Researcher: The target is a BppU N-terminal domain-containing protein from Defluviimonas, possibly just one domain of it: MQFEIKQGEDLVIDFTRRDAAGVPVDISGDTITSKVAMRDFSGDLTTAKVNAAAGQGRLTASAAETATWPAATLEADVKFDGGAGQVRKSKTFRIKVTKGPTP

The starting binder is a nanobody, numbered sequentially along its chain: QVKLEESGGGLVQAGRSLRLSCAASEHLSSIFAMGWFRQAPGKERESVAVILIQSGMRSYADSVKGRFTISRDNAKKTLYLQMNSLKPEDTAVYYCAAERSLLSDELSWGQGTQVTVSS

Modeller: Every structure and every effect on binding here is a computational prediction, with nothing measured.

Researcher: The first trial is M57F, in the binder's CDR2. Does it help or hurt?

Modeller: It is predicted to hurt badly. M57 lies against the target's F3, L11 and V12, and with phenylalanine there the complex has no reliable arrangement. A flexible methionine can probably follow this hydrophobic surface in a way that a rigid ring cannot.

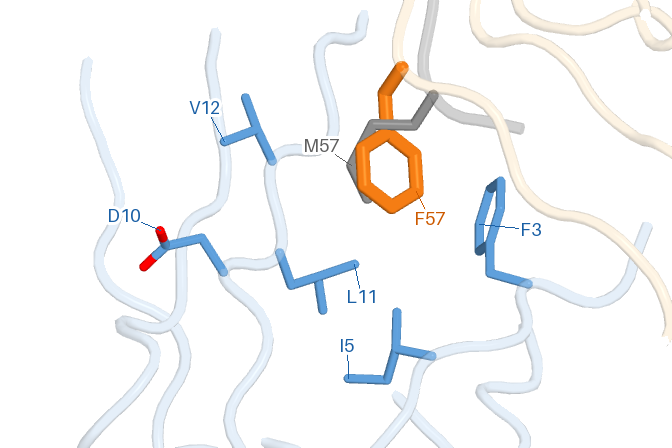
M57F beside target F3, L11 and V12, with the old side chain gray, the new one orange and target residues blue. Only one of the repeated predictions is pictured each time, with dashes for its possible hydrogen bonds; a bond that most other predictions lack is treated as absent in the text.

Researcher: Does the M57R/L102Y variant enhance binding to the target?

Modeller: No, predicted binding falls sharply, and the binder's placement becomes uncertain. Arginine brings a charge to the greasy patch under M57. In CDR3, tyrosine replaces the leucine that rests on target F15 and F93 with a larger, more polar group. Either could be responsible.

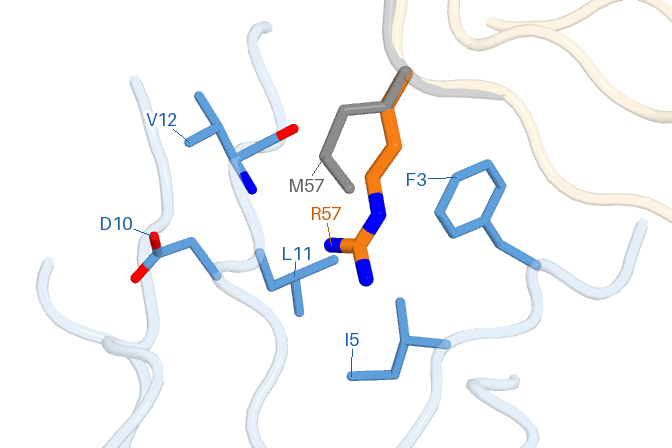
M57R near target F3, L11 and V12, overlaid on the earlier pose.

Researcher: If the working design acquires R58Y in CDR2, which way would binding move?

Modeller: Far downward, most likely. Binder R58 only grazes target F3, yet the tyrosine variant has no convincing docked position. So slight a contact doesn't explain the loss.

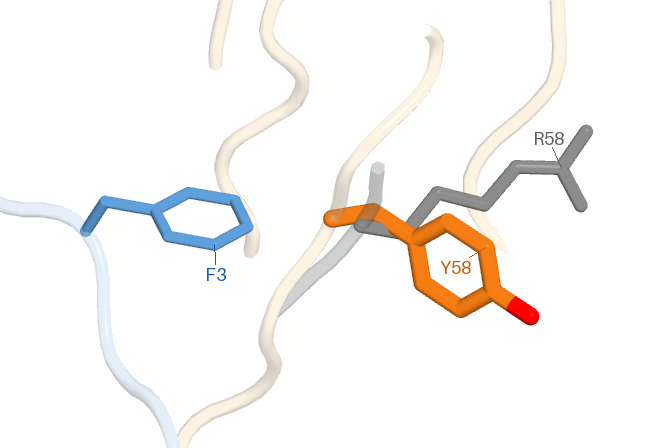
R58Y near target F3, overlaid on the earlier pose.

Researcher: Does A97Q/S101G/L102G, all in CDR3, help or hurt?

Modeller: It hurts greatly in the prediction, leaving no dependable complex. A97 and S101 only brush target M1 and K91, respectively, whereas L102 sits against target F15 and F93. Removing that leucine side chain is a plausible cause, though two glycines could also loosen the loop, and the mutations aren't separated.

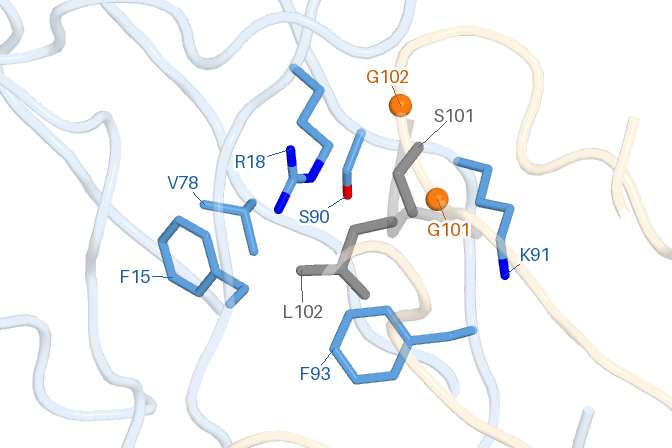
L102G and S101G near target F15, K91 and F93, overlaid on the earlier pose.

Researcher: Does S30N/L52K enhance binding?

Modeller: No, it is expected to weaken binding severely, and no clear binding mode emerges. S30 in CDR1 hardly reaches target R18, but L52 in CDR2 nestles against target F3 and I13. A charged lysine among those nonpolar groups is the likelier culprit, although it isn't tried alone.

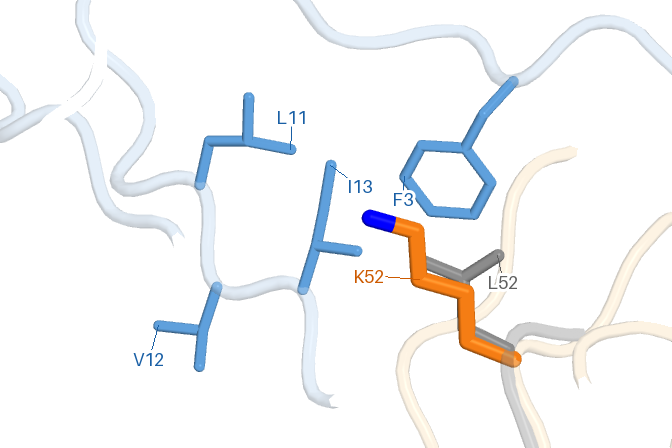
L52K near target F3 and I13, overlaid on the earlier pose.

Researcher: Suppose the working design takes on M57S/S104I. Where does binding go?

Modeller: Steeply down, by the prediction, with no trustworthy pose. Serine is probably too short and polar to replace methionine across target F3, L11 and V12. Isoleucine also adds bulk in CDR3, where S104 just skims target K91, so the blame may be shared.

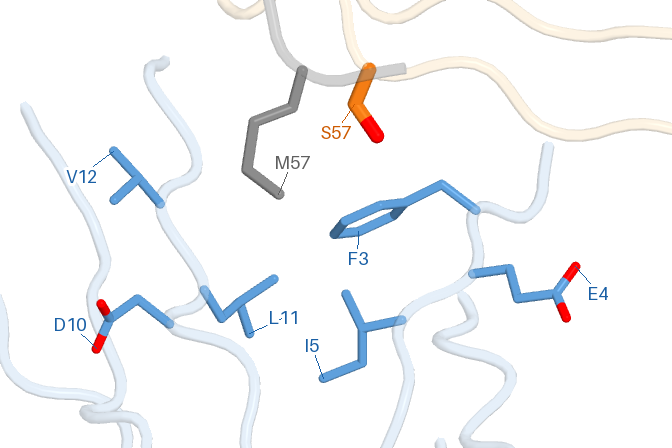
M57S beside target F3, L11 and V12.

Researcher: Is L52I/R58Y/S59I, all in CDR2, a help or a hindrance?

Modeller: A large predicted hindrance, and the docking is unresolved. R58Y has that effect alone, so we learn little about the others. L52I moves the side-chain branch at the contact with target F3 and I13. S59 touches target F3 and E4, and isoleucine lacks the hydroxyl it uses to hydrogen-bond to the E4 backbone.

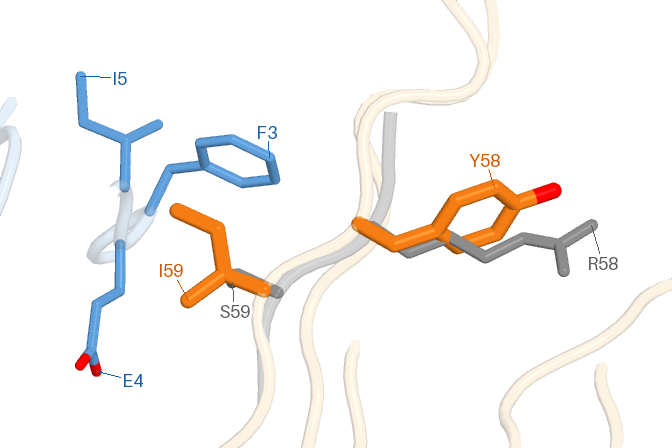
S59I and R58Y near target F3 and E4, overlaid on the earlier pose.

Researcher: Does S30Y/A97L enhance binding?

Modeller: No, computed binding is essentially unaltered. Both larger side chains turn glancing contacts into fuller ones, Y30 with target R18 and L97 with target M1. Binder A33 also gains contact with M1, while binder L107 loses it. The added packing brings no net gain, and the starting sequence remains the working design.

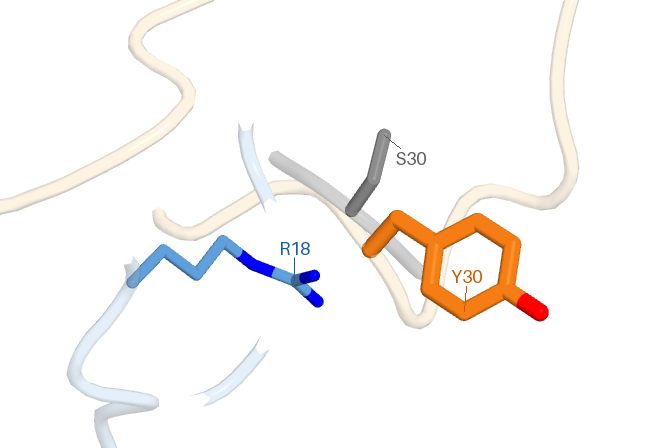
S30Y beside target R18.

Researcher: With L103A in CDR3, which direction would binding move?

Modeller: Upward, most likely. Leucine lies against target R17 and S90, whereas alanine settles against target K91 and F93. Elsewhere, binder S55 loses its packing against target D14. The change of partners suggests that the loop sits differently, which may matter more than side-chain size. L103A joins the working design.

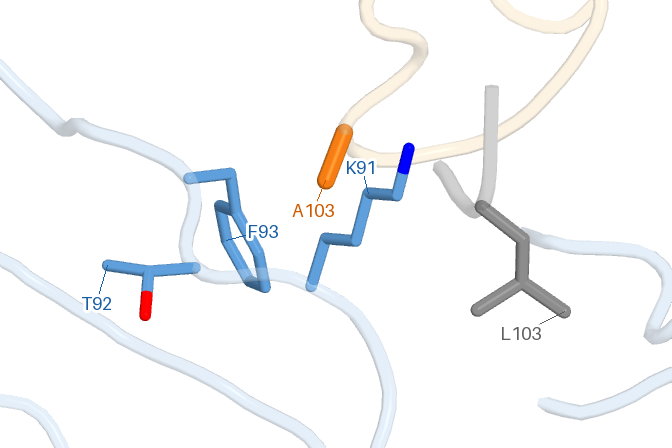
L103A near target K91 and F93, with the old binder overlaid on the new pose.

Researcher: Does S55A/A103Y help or hurt?

Modeller: It hurts, according to the model. In CDR2, alanine still touches target V12, but the hydrogen bonds that S55 makes to the V12 backbone and to target D14 are gone. Y103 leaves target K91 and F93 for R17 and S90. Binder E99 gains a salt bridge to K91, and binder L102 a backbone hydrogen bond, without rescuing the variant. Either the lost CDR2 bonds or the shift at 103 could account for it.

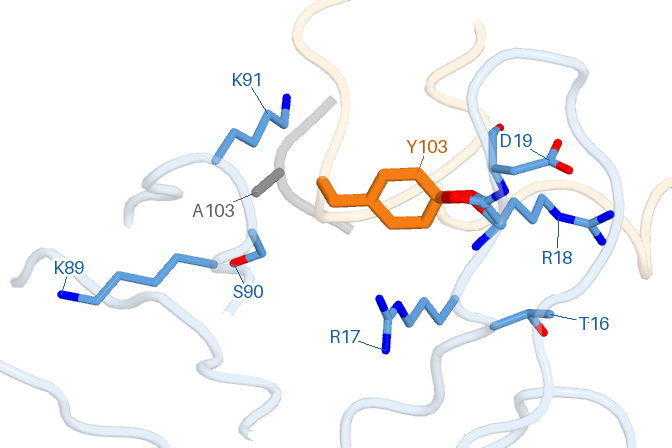
A103Y near target R17, S90 and K91, with the old binder overlaid on the new pose.

Researcher: Does the S59N/D105T variant bind more strongly?

Modeller: No, it is predicted to bind far more weakly, with no settled position on the target. Asparagine enlarges the small serine lying against target F3 and E4. In CDR3, threonine removes the charge that D105 uses for a salt bridge with target K91. Their effects can't be told apart.

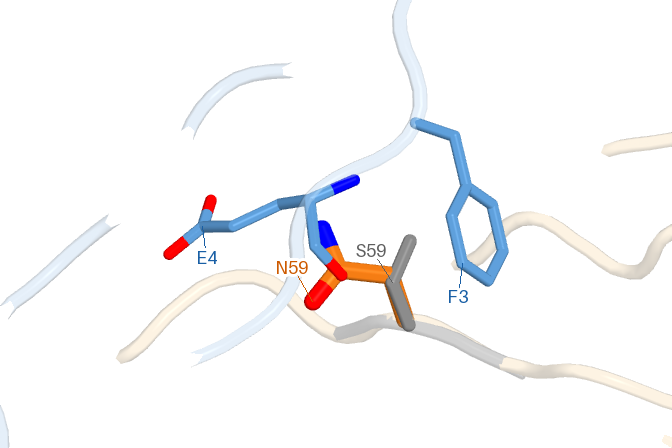
S59N near target F3 and E4, overlaid on the earlier pose.

Researcher: If the working design acquires S30D/Q54G, which way does binding move?

Modeller: Upward, in the prediction. Aspartate turns a marginal CDR1 contact into a salt bridge with the positively charged target R18. In CDR2, glycine gives up nearly all of glutamine's contact with target D14. The charge pair is an appealing explanation, but glycine may also let the loop turn more easily. Both mutations carry forward.

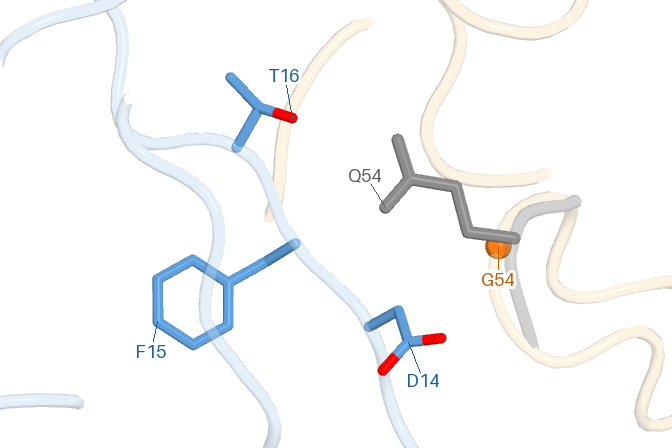
Q54G beside target D14, F15 and T16.

Researcher: Does E99I, in CDR3, help or hurt?

Modeller: The model says it hurts a great deal. Isoleucine still lies against target M1 but loses glutamate's hydrogen bond to that residue's backbone. Binder A103 also comes away from target K91 and F93, although binder L102 gains a backbone bond to K91. With the start of the target chain and a lysine nearby, this position seems to need an acidic group.

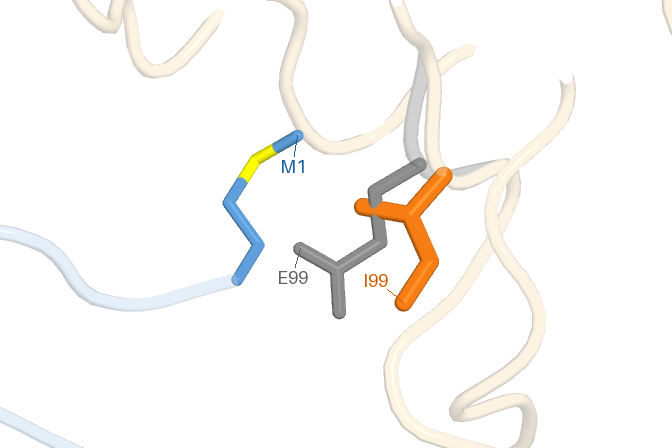
E99I beside target M1.

Researcher: Does G54S/A103P enhance binding?

Modeller: No, expected binding drops heavily, and the complex is poorly defined. G54 scarcely meets target D14, but serine would narrow its backbone options. Proline stiffens CDR3 and removes a backbone NH where A103 meets target K91 and F93. Either could distort a binding loop.

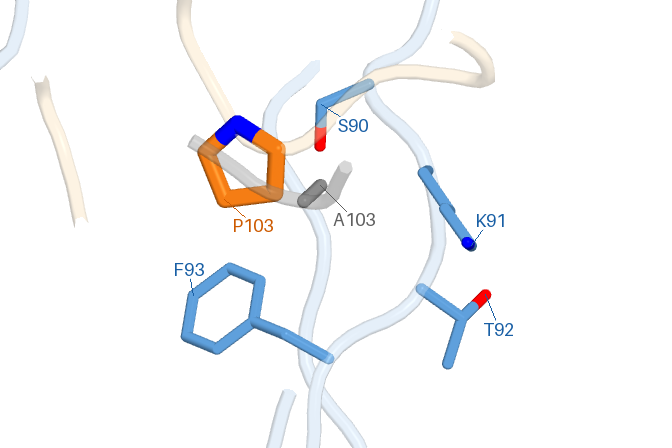
A103P near target K91 and F93.

Researcher: Where would binding go with V50W/A97L?

Modeller: Sharply downward, most likely, with no credible pose. V50 in CDR2 fits against target M1 and F3, and tryptophan probably overfills that space. A97L, also next to M1, is tolerated alongside S30Y, which points toward V50W, though the two bulky residues might crowd each other.

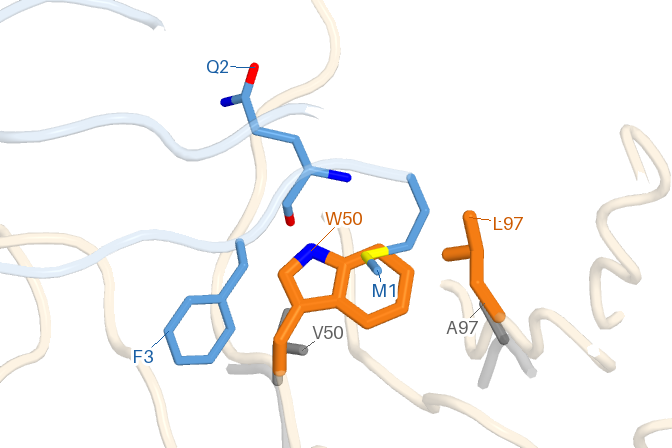
V50W and A97L beside target M1, Q2 and F3.

Researcher: Does D30N/A33Q/M57L help or hurt?

Modeller: It hurts substantially in the calculation. N30 touches and hydrogen-bonds to target R18, but without a charge it cannot keep the salt bridge. Q33 in CDR1 makes fuller contact with target M1 than alanine does. L57 retains target F3 and L11 but misses V12, and binder A103 loses target F93. No single loss is isolated, though every variant that replaces M57 fares much worse.

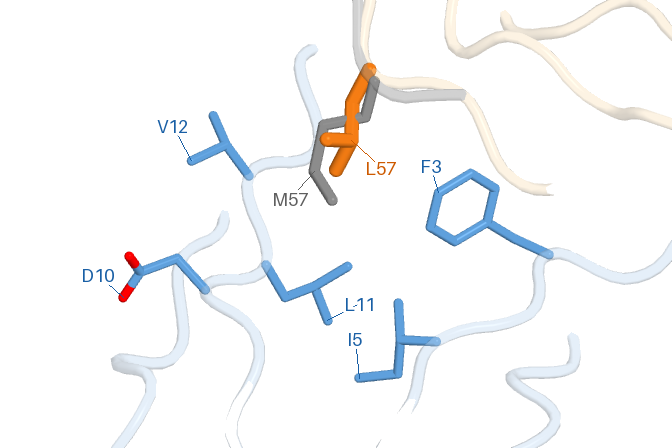
M57L beside target F3, L11 and V12.

Researcher: Does E99D/A103Q/L107E, all in CDR3, enhance binding?

Modeller: Yes, it enhances predicted binding. D99 stays against target M1, trading the hydrogen bond to its backbone for a salt bridge with target K91. E107 now bonds to that M1 backbone, where leucine offered only packing. Q103 moves from target K91 and F93 to lie along R17 and hydrogen-bond to the R18 backbone. The backbones of binder S101, L102 and S104 all gain hydrogen bonds to K91. This polar network plausibly secures the loop, and all three mutations enter the working design, with none singled out.

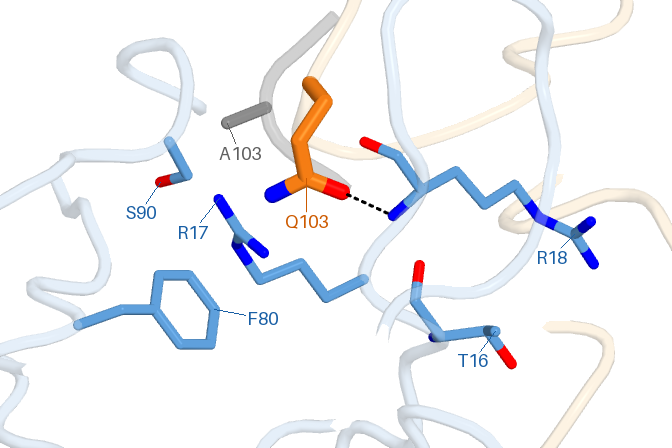
A103Q near target R17, R18 and S90, with the old binder overlaid on the new pose.

Researcher: If the working design acquires A98T in CDR3, which way would binding move?

Modeller: Probably nowhere; the prediction stays about flat. Alanine and threonine alike make only faint contact with target M1, so the interface hardly changes. A98 stays.

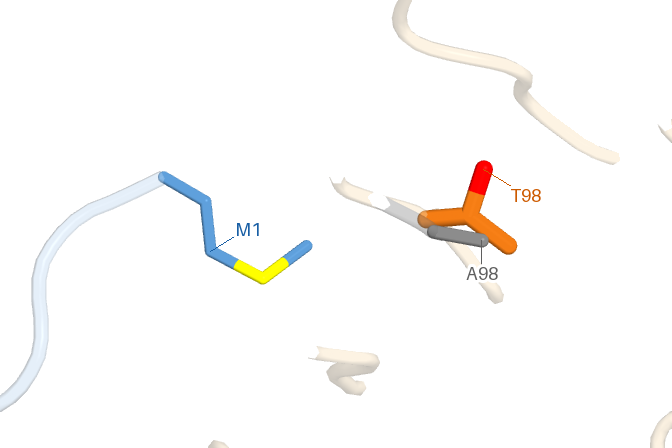
A98T near target M1.

Researcher: Which design comes out best overall?

Modeller: The one carrying S30D/Q54G/E99D/L103Q/L107E. Its predicted binding is far better than that of the start, and its interface is modelled with confidence: QVKLEESGGGLVQAGRSLRLSCAASEHLSDIFAMGWFRQAPGKERESVAVILIGSGMRSYADSVKGRFTISRDNAKKTLYLQMNSLKPEDTAVYYCAADRSLQSDEESWGQGTQVTVSS

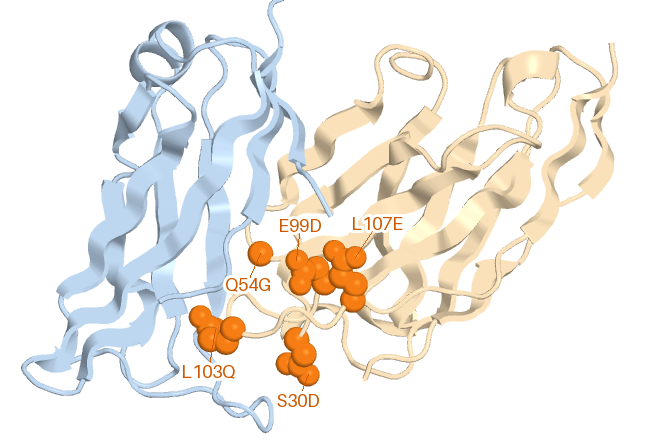
The whole final complex, with the target pale blue, the binder pale orange and side chains that differ from the start as orange spheres.

Researcher: What does this target want from a binder?

Modeller: The predictions favor closely fitted hydrophobic side chains over its strands. Binder F37 and V50 cover target M1, while V50, L52 and M57 meet target F3, with the methionine also reaching L11 and V12. Binder F32 covers target I13 and F15, and binder L102 covers F15 and F93. Small serines at binder 55 and 59 hydrogen-bond to the target backbone at V12 and E4.

Around that core, they favor acidic and polar partners: binder D30 for target R18, D99 for K91, E107 for the M1 backbone and Q103 for the R18 backbone. The best design also has glycine at 54 and a CDR3 backbone that bonds to target K91. Several of these features arrive together, so their individual value is uncertain.

The clearest predicted things to avoid, each tried alone, are phenylalanine at binder 57, tyrosine at 58 and isoleucine at 99. Combined mutations also argue against extra bulk at 50, charge at 52 or 57, replacing L102, S55 or S59, and proline at 103.